Q: The target is a DUF1579 domain-containing protein from an Elusimicrobiota bacterium.

Target sequence: MIPISHTFLLRPGLWRAQGRVFDSEHQPRIAHGEIFVEHEALQWALRGSFEIGDLSPRLEATCAVAPFRGGTAARWSLSHPAWGALEGTFDFAGRRIFSGFRSADGSRSGVQTLTQKDGRAYLAEGELRRGRVVAWSWALALRWGGLRSVR

Starting nanobody, numbered sequentially: QVQLAESGGGLVQAGGSLRLSCAASGRTFSTVAMGWFRQAPGKERDFVAGIFWFGGSTYYADSVKGRFTITRDNYKNTLYLQMDSLKPEDTAVYYCKGFIFDDAELTFDDVWGQGTLVTVSS

All structures here are computed rather than measured, as is every judgment that binding rises, falls or holds.

What does p.Phe108Tyr do in the binder's CDR3?

A: Phe108 rests against the target's Gly19, Leu123, Ala139, Leu140 and Ala141. Computed binding goes down sharply, and no reliable pose emerges. This nonpolar patch probably cannot accommodate an added hydroxyl.

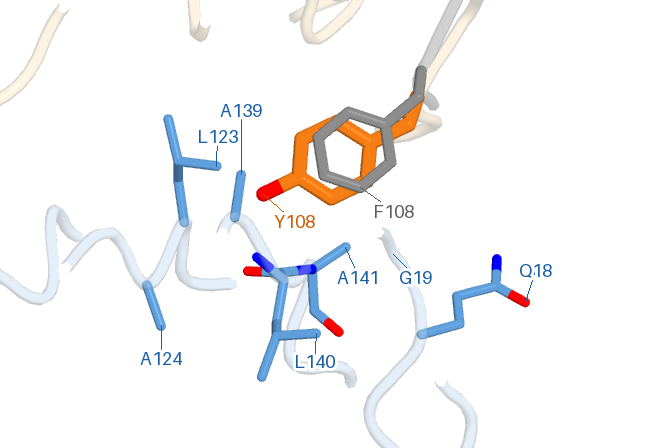
The p.Phe108Tyr site near target Leu123 and Ala139, with the old side chain gray, the new one orange and target residues blue. Dashes in these pictures mark polar contacts in a single prediction; the text follows the consensus of the predictions, so the two can differ.

Q: What about p.Ala33Thr + p.Leu106Met?

A: Ala33 grazes target His26, while Leu106 touches Lys117 and Ala121 and makes a backbone hydrogen bond to Arg143. Computed binding goes up, making this the parent sequence for further substitutions. Met106 keeps those contacts, and Thr33 meets target Phe22 and His26. Threonine may fill spare room, though either substitution could be responsible.

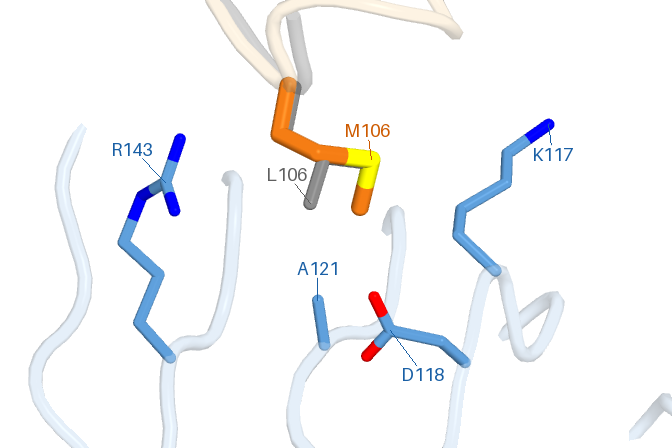
The p.Leu106Met site beside target Lys117, Ala121 and Arg143.

Q: And p.Thr33Ile + p.Phe101Leu?

A: Thr33 touches target Phe22 and His26; Phe101 touches Lys117, Leu123 and Ala141. Computed binding holds about level, so the parent sequence stays. Ile33 retains only Phe22 and Leu101 only Leu123, but new contacts by binder Met106 and Phe52 may compensate.

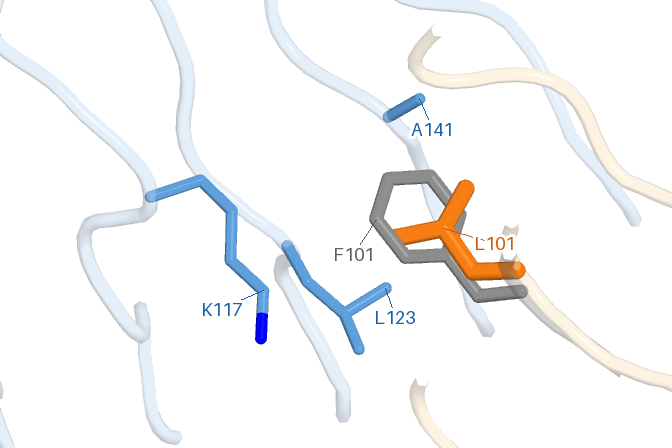
The p.Phe101Leu site beside target Lys117, Leu123 and Ala141.

Q: How does p.Ser57Ala + p.Tyr59Phe fare in CDR2?

A: Ser57 hydrogen-bonds to target Glu127 and Arg129, and Tyr59 lies against Ser24 and His26. Without the two hydroxyls, computed binding goes down. Phe59 keeps its neighbours and adds target Glu25, whereas Ala57 touches only Val134, so the missing serine bonds are the likelier cause.

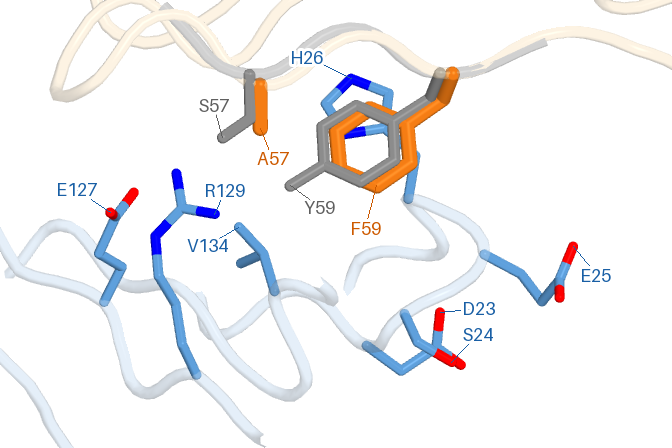
The p.Ser57Ala + p.Tyr59Phe sites near target His26, Glu127 and Arg129.

Q: What happens with p.Lys97Ser + p.Asp103Lys?

A: Lys97 sits near the like-charged target Arg20, and Asp103 forms a salt bridge with target Lys117. Computed binding goes far down, leaving no trustworthy pose. Turning that bridge into a repulsion plausibly outweighs any relief near Arg20.

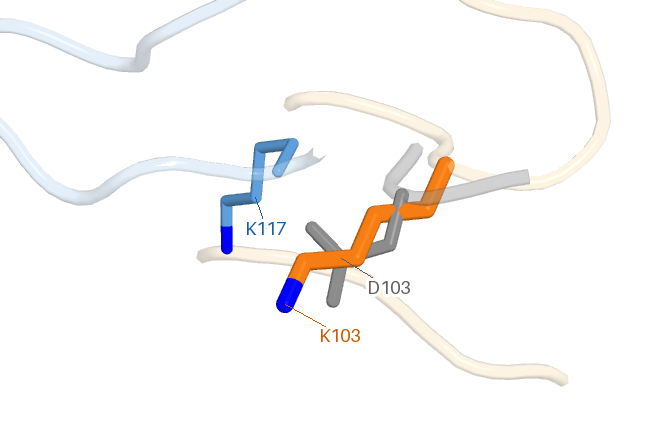
The p.Asp103Lys site by target Lys117, with the variant overlaid on the earlier pose.

Q: And p.Gly55Lys + p.Ser57Ile?

A: Gly55 only brushes target Glu127, which Ser57 bonds to along with Arg129. This variant sends computed binding steeply down. Lys55 reaches target Val111 and Glu127, and Ile57 meets Val134. The serine's bonds are gone again, and the added bulk may strain the loop.

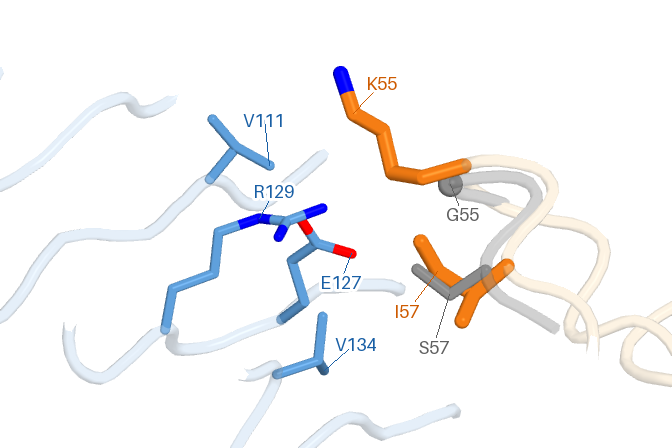
The p.Gly55Lys + p.Ser57Ile sites near target Val111, Glu127 and Val134.

Q: What does p.Ser30Thr do in CDR1?

A: Ser30 hydrogen-bonds to target Lys117. Computed binding goes up, and the variant becomes the parent sequence. Thr30 keeps the bond and also touches target Leu123, so its extra methyl probably adds useful packing.

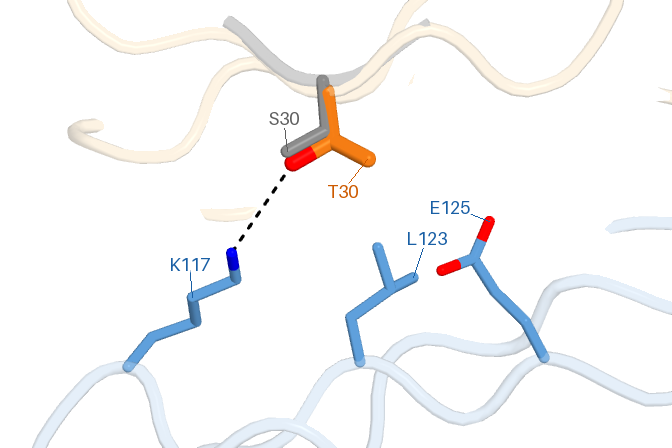
The p.Ser30Thr site beside target Lys117 and Leu123.

Q: What about p.Tyr59Phe + p.Phe108Tyr?

A: Tyr59 now leans on target His26, and Phe108 covers the patch around Leu123 and Ala139. Down goes computed binding, by a wide margin and with no dependable pose. Tyr108 did this alone earlier, making it the likely cause.

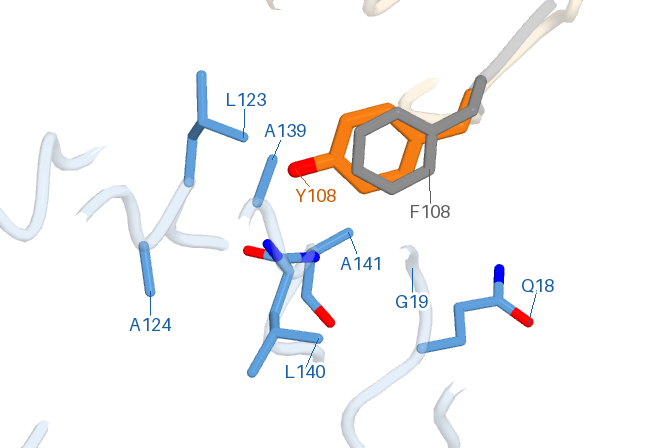
The p.Phe108Tyr site among target Gly19, Leu123 and Ala141.

Q: And p.Thr31Ile?

A: Thr31 scarcely reaches target Glu125. Computed binding is essentially unchanged, and the substitution is not kept. Ile31 is just as remote, suggesting that this position contributes little.

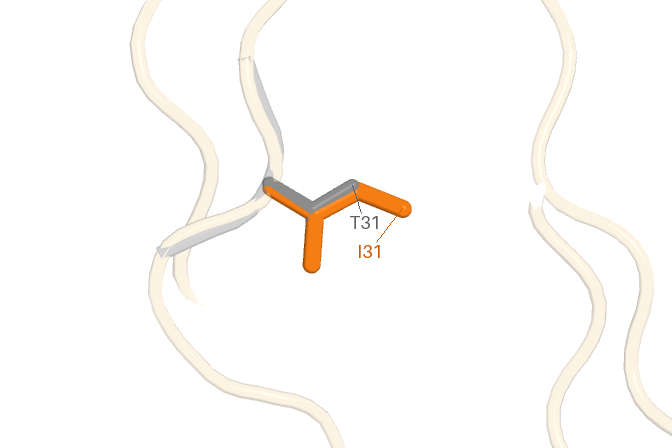
The p.Thr31Ile site, with no target residue close enough to draw.

Q: How about p.Phe54Leu?

A: Phe54 spans target Val111, Gln112, Thr113, Glu125, Gly126 and Glu127. With leucine there, computed binding goes down. Only the Glu125 contact survives, so a broad, flat ring appears necessary to cover these strands.

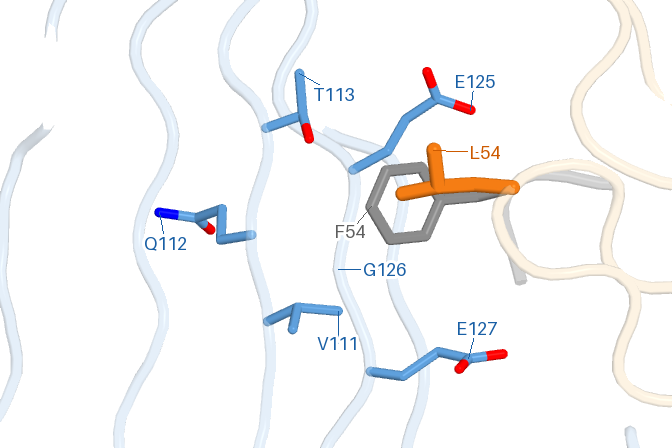
The p.Phe54Leu site over target Val111 to Thr113 and Glu125 to Glu127.

Q: What comes of p.Phe108Leu + p.Asp110Tyr?

A: Phe108 occupies its nonpolar patch, and Asp110 makes a salt bridge with target Arg20. Computed binding goes down heavily. Leu108 holds only target Ala139 and Leu140, while Tyr110 just skims Arg20 and Pro28. Thinner packing and the lost charge pair probably both matter.

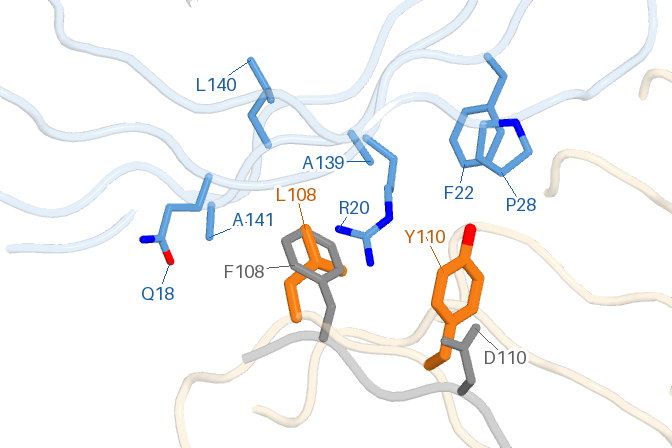
The p.Phe108Leu + p.Asp110Tyr sites near target Arg20, Ala139 and Leu140.

Q: And p.Gly50Tyr + p.Asp110Ile?

A: Gly50 lies at the fringe of target His26, and Asp110 pairs with Arg20. The pair takes computed binding far down, and the pose becomes uncertain. Isoleucine cannot form the salt bridge, and tyrosine may crowd a space sized for glycine.

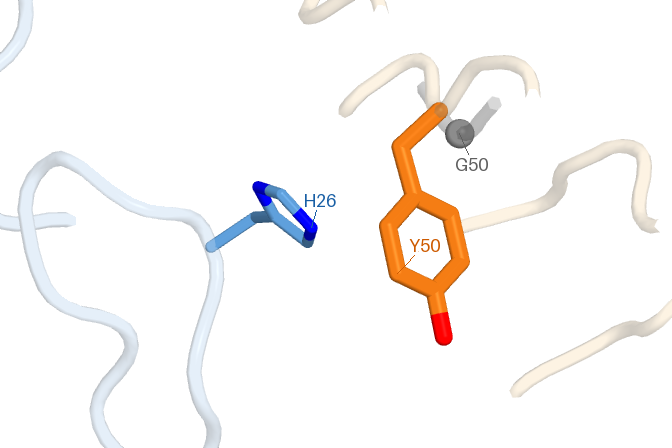
The p.Gly50Tyr site beside target His26.

Q: What does p.Phe52Tyr do?

A: Phe52 nestles against target Phe22, Glu127, Ser137 and Trp138. Computed binding stays about the same, and so does the parent sequence. Tyr52 gains a hydrogen bond to target His26 but leaves Glu127 and Trp138, while binder Thr33 and Phe47 lose His26. The gain and losses seem to cancel.

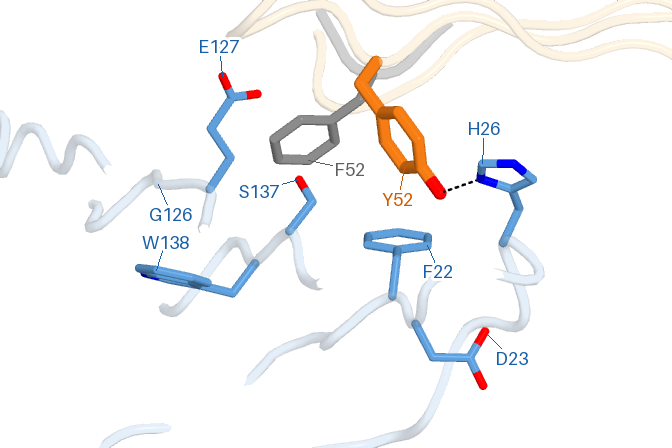
The p.Phe52Tyr site near target Phe22, His26 and Ser137.

Q: What about p.Val32Ile + p.Phe99Leu?

A: Val32 touches target Phe22 and Ala139, and Phe99 touches Arg20 and Phe22. Here computed binding goes up, giving a new parent sequence. Ile32 keeps Ala139 and Leu99 keeps Arg20, but both leave Phe22. These contacts do not explain the gain, and neither substitution can be credited alone.

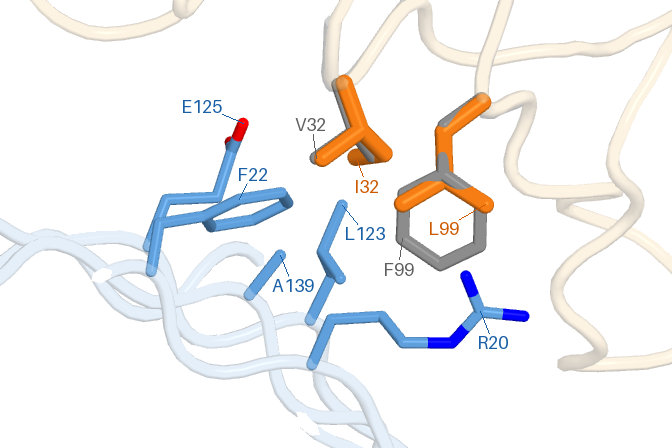
The p.Val32Ile + p.Phe99Leu sites near target Arg20, Phe22 and Ala139.

Q: How does p.Gly55Asn + p.Phe108Leu fare?

A: Gly55 is barely in reach of target Glu127, and Phe108 still fills its patch. Computed binding goes down. Asn55 hydrogen-bonds to Glu127, but Leu108 touches only target Gly19 and Ala139. The new bond probably cannot make up for the missing ring.

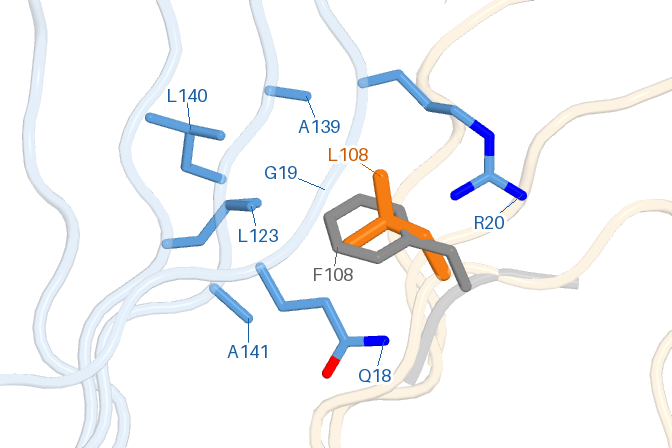
The p.Phe108Leu site near target Gly19, Leu123 and Ala139.

Q: And p.Ile32Tyr + p.Asp110Ala?

A: Ile32 sits against target Ala139, and Asp110 bridges to Arg20. Computed binding goes down a long way, with no credible pose. The salt bridge is removed again, and tyrosine may be too large for position 32.

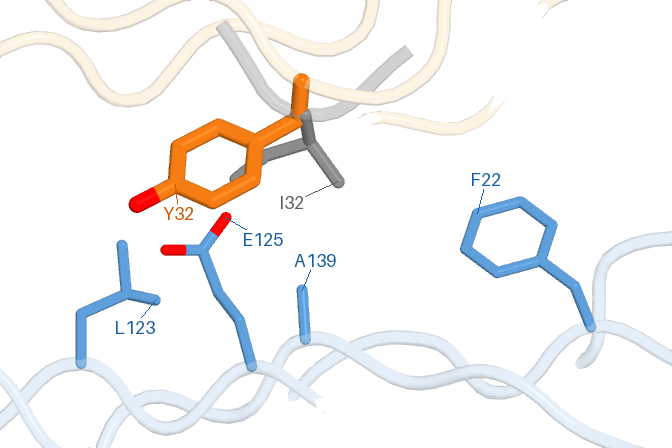
The p.Ile32Tyr site near target Phe22 and Ala139, with the variant overlaid on the earlier pose.

Q: Which design comes out best?

A: The one carrying p.Ser30Thr + p.Val32Ile + p.Ala33Thr + p.Phe99Leu + p.Leu106Met. Its computed binding is far above that of the starting nanobody, and its interface is predicted with confidence.

Final sequence: QVQLAESGGGLVQAGGSLRLSCAASGRTFTTITMGWFRQAPGKERDFVAGIFWFGGSTYYADSVKGRFTITRDNYKNTLYLQMDSLKPEDTAVYYCKGLIFDDAEMTFDDVWGQGTLVTVSS

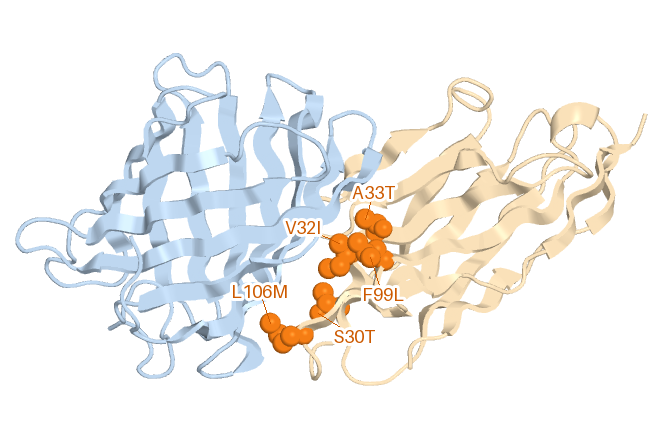
The final complex, with the target pale blue, the binder pale orange and side chains that differ from the start as orange spheres.

Q: What does this target want from a binder?

A: The predictions favor phenylalanine at binder position 108, on the nonpolar patch around target Leu123 and Ala139, and at 54, across the strands bearing Val111 and Gly126. Position 52 accepts either phenylalanine or tyrosine.

They also favor Asp103 and Asp110 opposite target Lys117 and Arg20, and a small hydroxyl side chain at 57 facing Glu127 and Arg129, although these were only ever replaced alongside other residues. Around that core, modest adjustments do best: Thr30 against target Leu123, Thr33 together with Met106, and Ile32 together with Leu99.

The things to avoid are a hydroxyl at 108, shrinking the rings at 54 or 108, and giving up the salt bridges or the serine's hydrogen bonds. Bulky residues at 32, 50 and 55 are also suspect, though each appears only in a double substitution.